# Side-chain changes at the interface of a nanobody and a Leptospira protein

The target was a Leptospira polyketide cyclase/dehydrase and lipid transport protein, or possibly one domain of it.

Target sequence: MSKTKNTKHISVTIPVAQKVAYEYLSEPKYFPEWASGLCKSISPLGNGEWSIDSPMGQLTAKFTDTNPYGILDHYVIFSPENISYNPLRIIENGEGSELIFTLFQTEGMTPEKFEEDSDWIKKDLEELKGILINKFAH

Starting nanobody: EVQLLESGGGEVQPGGSLRLSCAASGFTLSFSFMHWYRQAPGKQREWVSTIFYQGALLYAESVKGRFTISRDNAKNTLYLQMSSLRAEDTAVYYCARSKSFNLSHLVWGQGTLVTVKP

In silico complex, binder last:
């Protein structure tokens, strides 16, 4: 087990102001709208934790508190041994924004699987971009 | 073309066993989260079990200790070994695939009927 993992940063450029996009994405009540494959509904548990109704039953999500840095990191807890860490950031890009997901090659993941996951993350970000454009771009 | 084809359903007595299979084509099964769901008559489809691409296993409480999910990566096939079957396990069983860690892009099989006779 190495101390560090191979990493890819997958990003999309969004013609929506960073502050507008951040305010939408940082509110857990909107998570079902842009993470709809995972989250049918969401309710608070406190301390940054949320119960989500998912296709796999009830799961726990942990969100970063509202912050001025564009940090949207969150965790999805499938079991004590299976926690999905989702490093997600949104930064200014001129009048728009750049949404950045960091993908790690976890232990046992083949290079082929890692590349496939990267491609699917890009697709997920493109879908999220479309949602933001539909809601906020003018 | 991505396809999932379930088989192995049938009638069984209470306490009996069945093994369901799900043959996958058009994608590499071990690159995906693979799931079993079931839908009893008049009820919503409910989650039964998941095998993660790295091999971790999860089960619904109602089936823990009785059902075992597994896969054969060389055959690109998912399995559900069901034992100690009960009347409430009667349902159409579905194999499903999701592509990403956030369970997006779910693809369903056609289903196979399991009937546990009273």
């Amino acid at each position: 087990m190495s101390k560090t993992k191979n990493t890819k940063h997958i990003s999309v450029t969004i013609p929506v102001a960073q502050k507008v996009a951040y305010e939408y994405l940082s509110e857990p009540k909107y998570f079902p709208e842009w993470a709809s494959g995972l989250c049918k509904s969401i309710s608070p548990l406190g301390n940054g934790e949320w119960s989500i109704d998912s296709p796999m039953g009830q799961l726990t999500a942990k969100f970063t508190d509202t912050n001025p840095y564009g940090i949207l990191d969150h965790y999805v807890i499938f079991s004590p041994e299976n926690i999905s860490y989702n490093p997600l950031r949104i930064i200014e890009n001129g009048e728009g924004s750049e949404l950045i997901f960091t993908l790690f090659q976890t232990e046992g993941m083949t290079p082929e699987k890692f590349e496939e996951d990267s491609d699917w993350i890009k697709k997920d970000l493109e879908e999220l971009k479309g949602i933001l454009i539909n809601k906020f771009a003018h | 073309e991505v396809q999932l084809l379930e088989s192995g359903g049938g009638e069984v007595q209470p306490g009996g066993s069945l093994r369901l299979s799900c043959a996958a084509s058009g994608f590499t099964l071990s690159f995906s989260f693979m799931h079993w769901y079931r839908q009893a008559p008049g009820k919503q489809r409910e989650w039964v079990s998941t095998i993660f691409y790295q091999g971790a296993l999860l089960y619904a409480e109602s089936v823990k200790g009785r059902f075992t999910i597994s896969r054969d990566n060389a055959k690109n096939t998912l399995y559900l070994q069901m034992s100690s079957l009960r009347a409430e396990d009667t349902a159409v069983y579905y194999c499903a695939r999701s592509k990403s860690f956030n369970l997006s892009h779910l693809v369903w099989g056609q289903g196979t009927l399991v009937t546990v006779k009273p």

The target site combined a largely nonpolar patch of loops and strands (Leu38, Pro55, Met56 and Phe78, with polar Asn82) and a helical stretch mixing Trp120 with charged residues (Lys113, Glu116, Asp117 and Asp124). Residues were numbered sequentially along each chain, without an antibody scheme. All structures and effects on binding were computed, and none was tested experimentally. Each trial was built on and compared with the current lead, initially the starting nanobody.

## CDR3 beside the acidic helix

Changing asparagine 102 to aspartate was predicted to leave binding about the same. Asn102 had shared a backbone hydrogen bond with target Leu38, whereas Asp102 lay near the target's like-charged Asp124 and Glu127. Any repulsion apparently cost little, but the change was not kept.

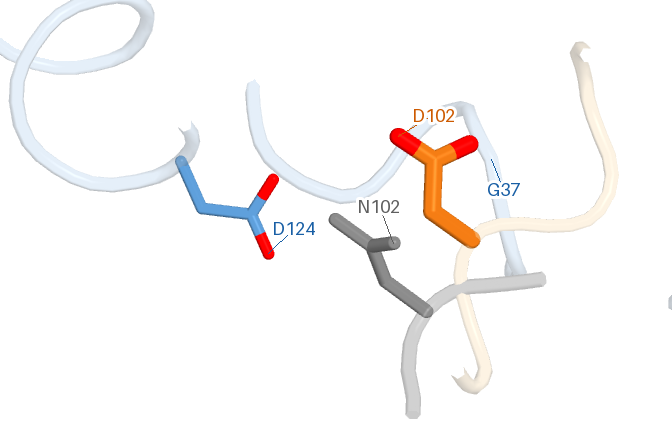
Asparagine 102 (gray, overlaid on the new pose) to aspartate (orange), with target Gly37 and Asp124 (blue). In every panel, a dashed line is a polar contact in that particular model; the text counts only contacts that most of the models share.

## CDR2 and its surroundings

Serine 32 to threonine, together with phenylalanine 52 to leucine, was predicted to impair binding. Ser32 had made no steady contact, while Phe52 had rested against target Met56, Phe78 and Asn82. The variant could not be placed reliably on the target, and neither change could be blamed alone.

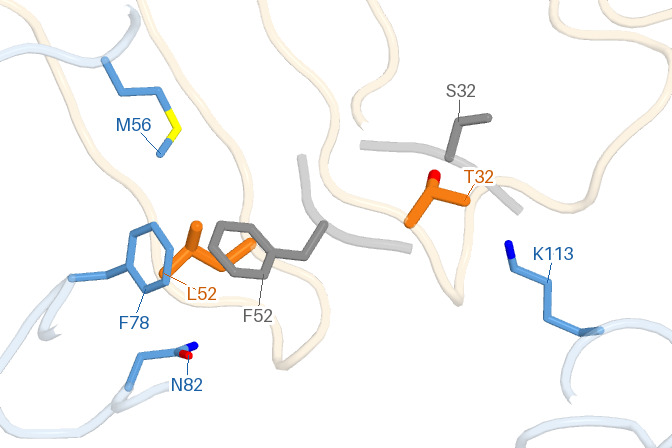
Serine 32 to threonine and phenylalanine 52 to leucine, with target Met56, Phe78, Asn82 and Lys113.

Glutamine 54 to serine was also predicted to impair binding. The shorter serine may have been unable to reproduce glutamine's hydrogen bond to target Asn82, although the model was too uncertain to show this.

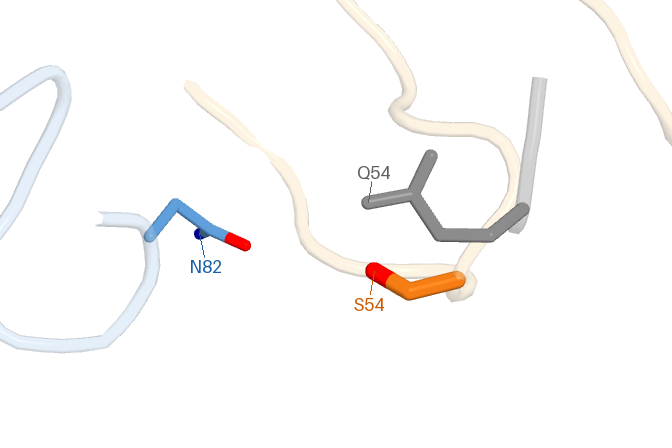
Glutamine 54 to serine, with target Asn82.

For tyrosine 53 to methionine, the prediction was impaired binding. The ring had lain against target Met109 and Lys113, and a flexible chain was perhaps a poor substitute for its flat surface. No dependable arrangement of the complex emerged.

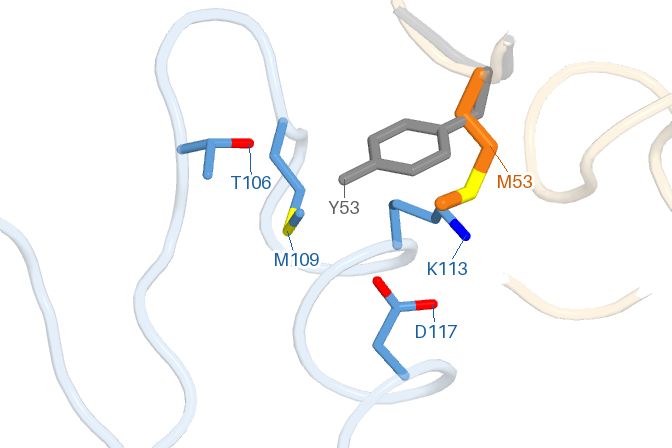
Tyrosine 53 to methionine, overlaid on the earlier pose, with target Met109 and Lys113.

Changing threonine 50 to glutamate was predicted to impair binding as well. Thr50 had touched target Met56, a nonpolar neighbor that would probably suit a carboxylate poorly. The new contacts remained unresolved.

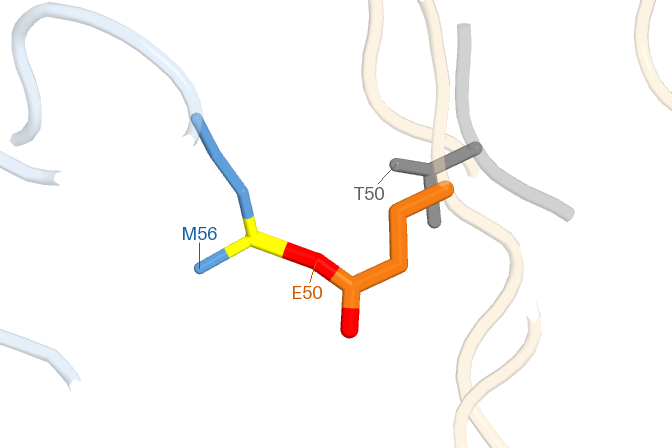
Threonine 50 to glutamate, with target Met56.

Impaired binding was likewise predicted for phenylalanine 52 to aspartate. A charge replaced the ring that had met target Met56, Phe78 and Asn82. Stripping water from aspartate there could have been costly, though the variant's placement was uncertain.

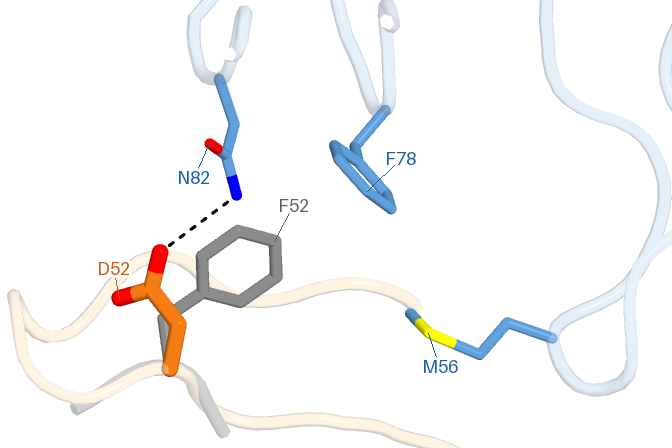
Phenylalanine 52 to aspartate, with target Met56, Phe78 and Asn82.

## CDR1 and CDR3 along the target loops

Leucine 103 to tyrosine was predicted to impair binding. Leu103 had nestled against target Pro55 and Met56. The larger ring may have fitted poorly, but there was no reliable structure to confirm it.

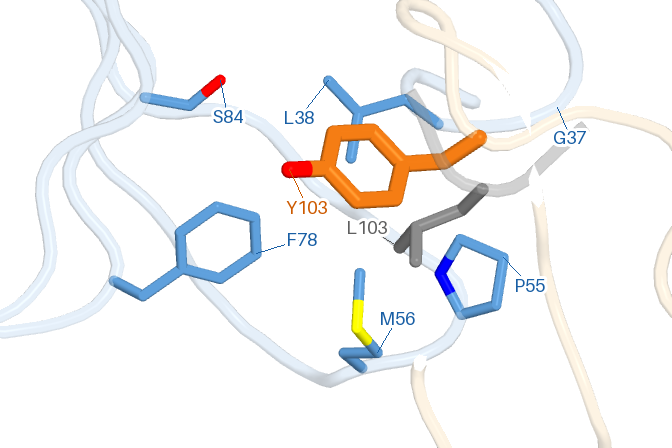
Leucine 103 to tyrosine, with target Leu38, Pro55, Met56 and Phe78.

A trial pairing phenylalanine 31 to tyrosine with leucine 103 to valine was predicted to impair binding. Phe31 had leaned on target Glu112 and Lys113, with its backbone hydrogen-bonded to the latter, and valine shortened the side chain that had met target Pro55 and Met56. The new contacts were uncertain and the two effects inseparable. The starting nanobody remained the current lead.

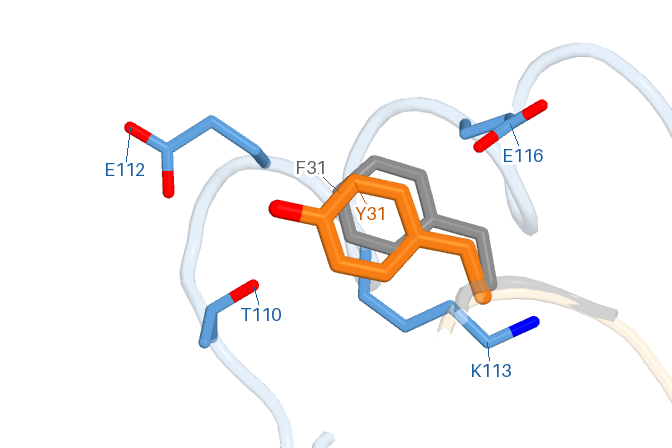
Phenylalanine 31 to tyrosine, overlaid on the earlier pose, with target Glu112 and Lys113.

Phenylalanine 31 to glutamine was predicted to improve binding greatly, and this variant became the current lead. Gln31 only grazed target Thr110, Lys113 and Glu116, while the backbone of nanobody Lys99 gained a hydrogen bond to target Lys113. An amide may have suited these polar surroundings better than a ring, but such sparse contacts did not explain the size of the gain.

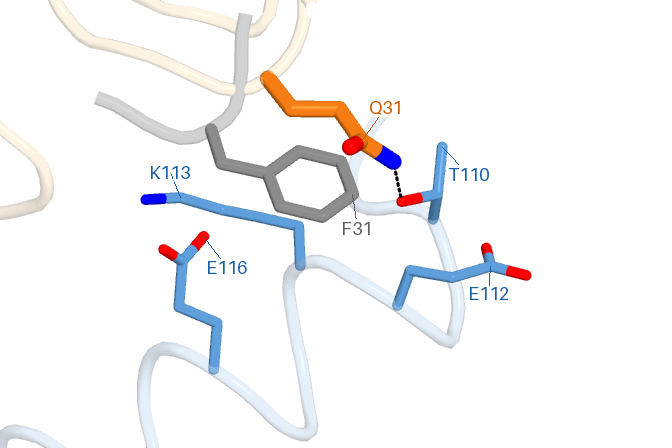
Phenylalanine 31 to glutamine, with target Thr110, Glu112, Lys113 and Glu116.

Changing leucine 103 to asparagine was predicted to impair binding severely. In the current lead, Leu103 both touched target Pro55 and Met56 and shared a backbone hydrogen bond with target Gly37. The variant had no trustworthy placement, but since asparagine is similar in size, lost hydrophobicity was a plausible cause.

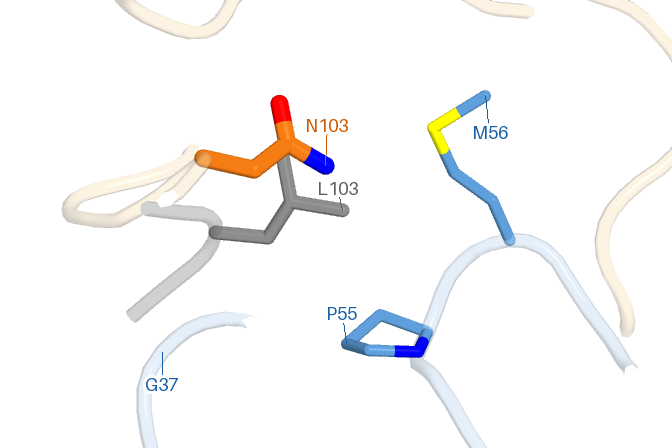
Leucine 103 to asparagine, overlaid on the earlier pose, with target Gly37, Pro55 and Met56.

Together, tyrosine 53 to phenylalanine and leucine 103 to threonine were predicted to impair binding. Phe53 preserved the contacts with target Met109 and Lys113. Thr103 gave up leucine's loop contacts and hydrogen-bonded to target Asp124, while nanobody Asn102 lost its own bond to that residue. New contacts from nanobody Gln31 and His35 to target Thr110 and Met56, respectively, evidently did not compensate. This pattern pointed to position 103 without isolating it.

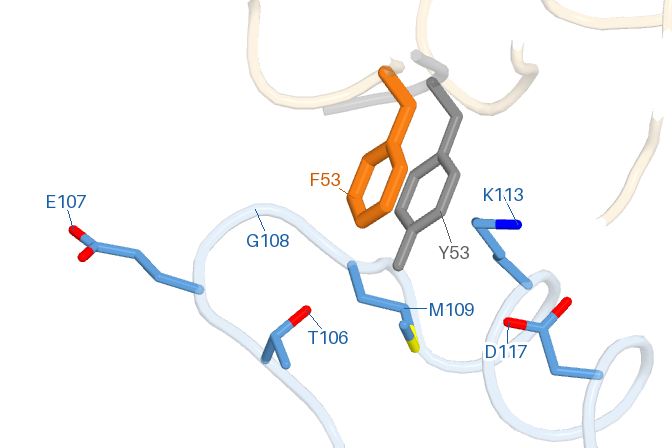
Tyrosine 53 to phenylalanine, with target Thr106, Met109, Lys113 and Asp117.

## The helical face

Lysine 99 to asparagine left predicted binding essentially unchanged and was not retained. Lys99 had formed a salt bridge with target Glu116, rested on Trp120 and bonded through its backbone to Lys113; Asn99 merely brushed the latter two. Elsewhere, nanobody Gln31 and His35 gained contacts while Phe101 and Leu103 lost some. The salt bridge thus seemed dispensable, or readily offset.

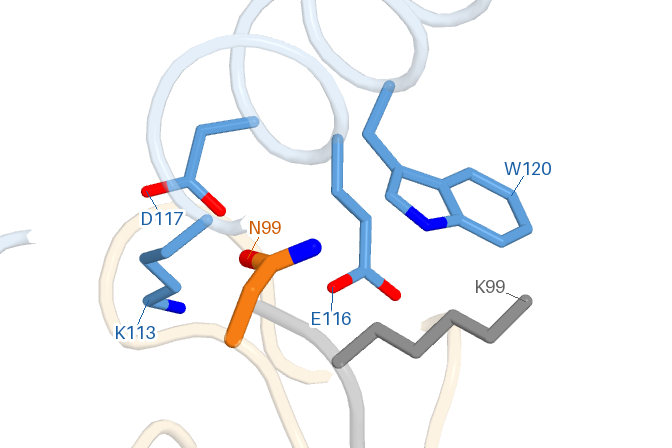
Lysine 99 to asparagine, with target Lys113, Glu116 and Trp120.

Asparagine 102 to serine was predicted to impair binding. In the current lead, Asn102 hydrogen-bonded to target Asp124, which serine scarcely reached. The backbone bond between nanobody Leu103 and target Gly37 also disappeared. Because aspartate had been tolerated earlier, side-chain size and shape may have mattered alongside hydrogen bonding.

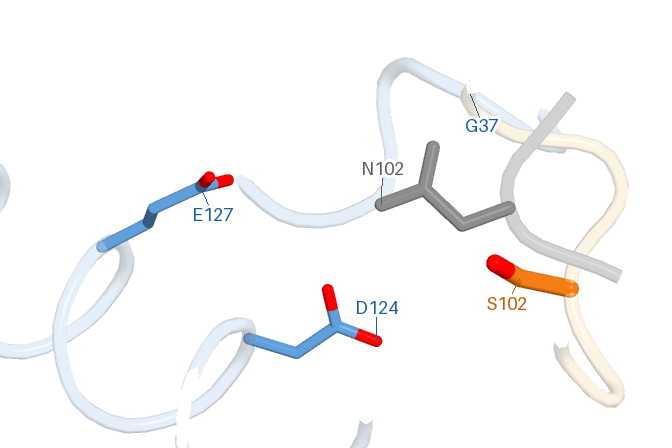
Asparagine 102 to serine, with target Gly37, Asp124 and Glu127.

Combining serine 32 to tyrosine with lysine 99 to tryptophan was predicted to improve binding greatly, and both changes entered the current lead. Where serine had lacked a steady partner, Tyr32 lay against target Lys113 and Glu116 and hydrogen-bonded to the glutamate. Trp99 gave up the salt bridge, kept the backbone bond to target Lys113 and spread across Asp117, Trp120 and Ile121. Nanobody Gln31 also engaged target Thr110, and nanobody Phe101 reached target Leu38. Broader coverage of the helix probably helped, although neither ring could be credited alone.

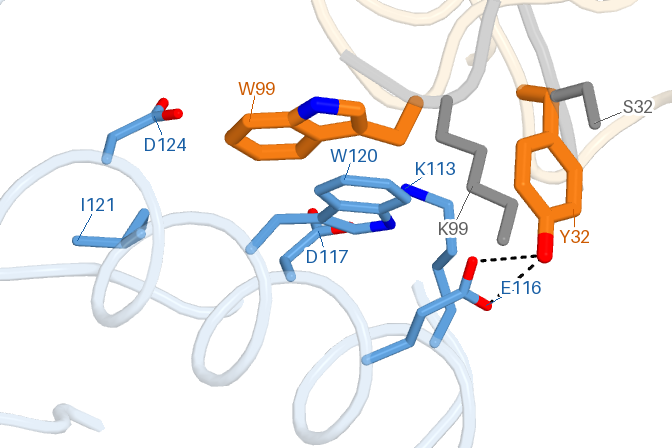
Serine 32 to tyrosine and lysine 99 to tryptophan, with target Lys113, Glu116, Asp117, Trp120 and Ile121.

## The strand surface and the interface margins

Phenylalanine 52 to threonine was predicted to improve binding and was carried into the current lead. Phe52 had touched target Phe78 and Asn82, of which Thr52 retained only Phe78. Nanobody Phe33 now met target Met56 and Phe78, and nanobody His35 also reached Met56, although Gln31 loosened its hold on target Thr110 and nanobody Tyr53 left target Met109. A small, neutral residue may have let its neighbors settle onto the patch. Leucine and aspartate had been tried in a different background, so they were not directly comparable.

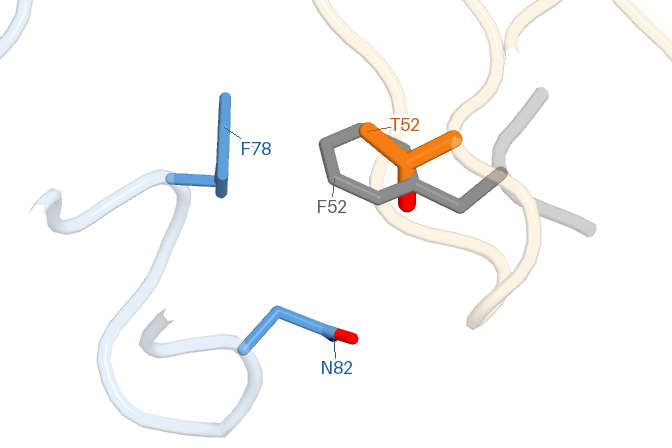
Phenylalanine 52 to threonine, with target Phe78 and Asn82.

For glycine 55 to serine, no appreciable effect on binding was predicted. Glycine had only skimmed target Asn82 and serine found no steady partner, consistent with a peripheral position. Glycine was kept.

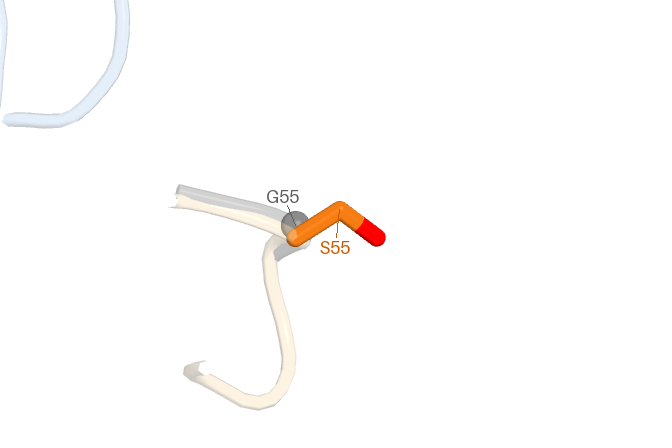
Glycine 55 to serine, with no target residue near enough to be drawn.

Glutamine 31 to glutamate, paired with phenylalanine 101 to lysine, was predicted to leave binding about the same. Glu31 lost glutamine's bond to the backbone of target Gly108, but kept its Lys113 contacts and engaged Thr110 more fully. Like the ring it replaced, Lys101 lay along target Leu38, Val76, Phe78 and Ser84, and it added hydrogen bonds to Ser84 and Asn86. Its hydrocarbon stem may have stood in for the ring, though opposing effects of the two changes could not be excluded. Neither was adopted.

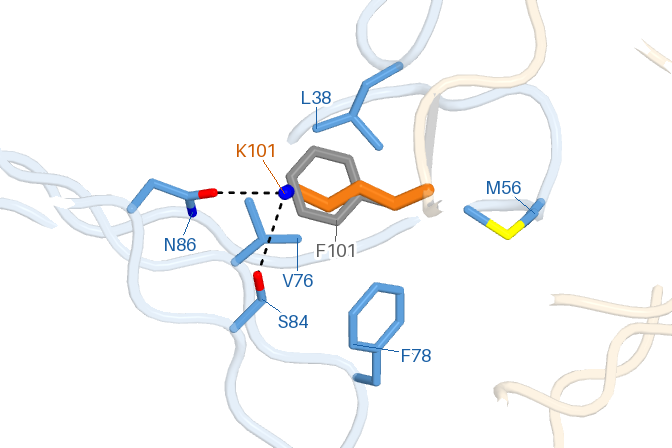
Phenylalanine 101 to lysine, with target Leu38, Val76, Phe78, Ser84 and Asn86.

## The interface as a whole

The best design carried phenylalanine 31 to glutamine, serine 32 to tyrosine, phenylalanine 52 to threonine and lysine 99 to tryptophan. Together these changes were predicted to improve binding greatly over the start, and the interface was modeled with confidence.

Best nanobody: EVQLLESGGGEVQPGGSLRLSCAASGFTLSQYFMHWYRQAPGKQREWVSTITYQGALLYAESVKGRFTISRDNAKNTLYLQMSSLRAEDTAVYYCARSWSFNLSHLVWGQGTLVTVKP

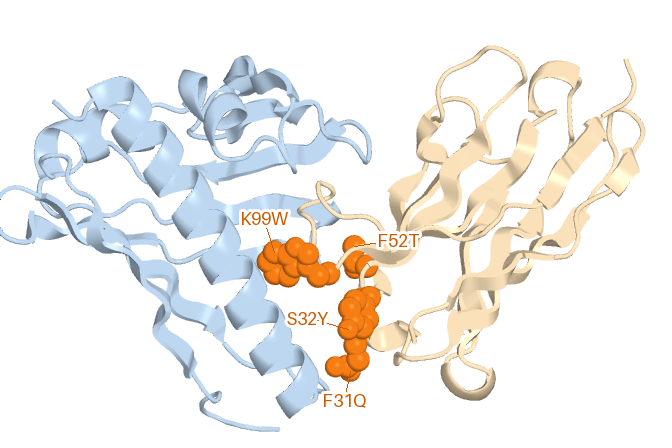
The whole final complex, with the target pale blue, the nanobody pale orange and the side chains that differ from the start as orange spheres.

Along the target helix and its adjoining loop, the predictions favored a polar residue at nanobody position 31, the aromatic pair Tyr32 and Trp99, and Asn102 within reach of target Asp124. On the nonpolar patch, they favored leucine at 103 and, once the helix contacts were in place, a small, neutral threonine at 52. Nanobody Phe33, His35, Trp47, Thr50 and Leu58 surrounded target Met56, while position 101 appeared to suit a side chain large enough to cover the strands.

The predictions argued against acidic residues at 50 and 52, serine at 54 or 102, methionine at 53, and polar or bulkier replacements for Leu103. Overall, they favored close packing on the target's nonpolar surfaces, flanked by hydrogen bonds, and did not require a salt bridge to target Glu116.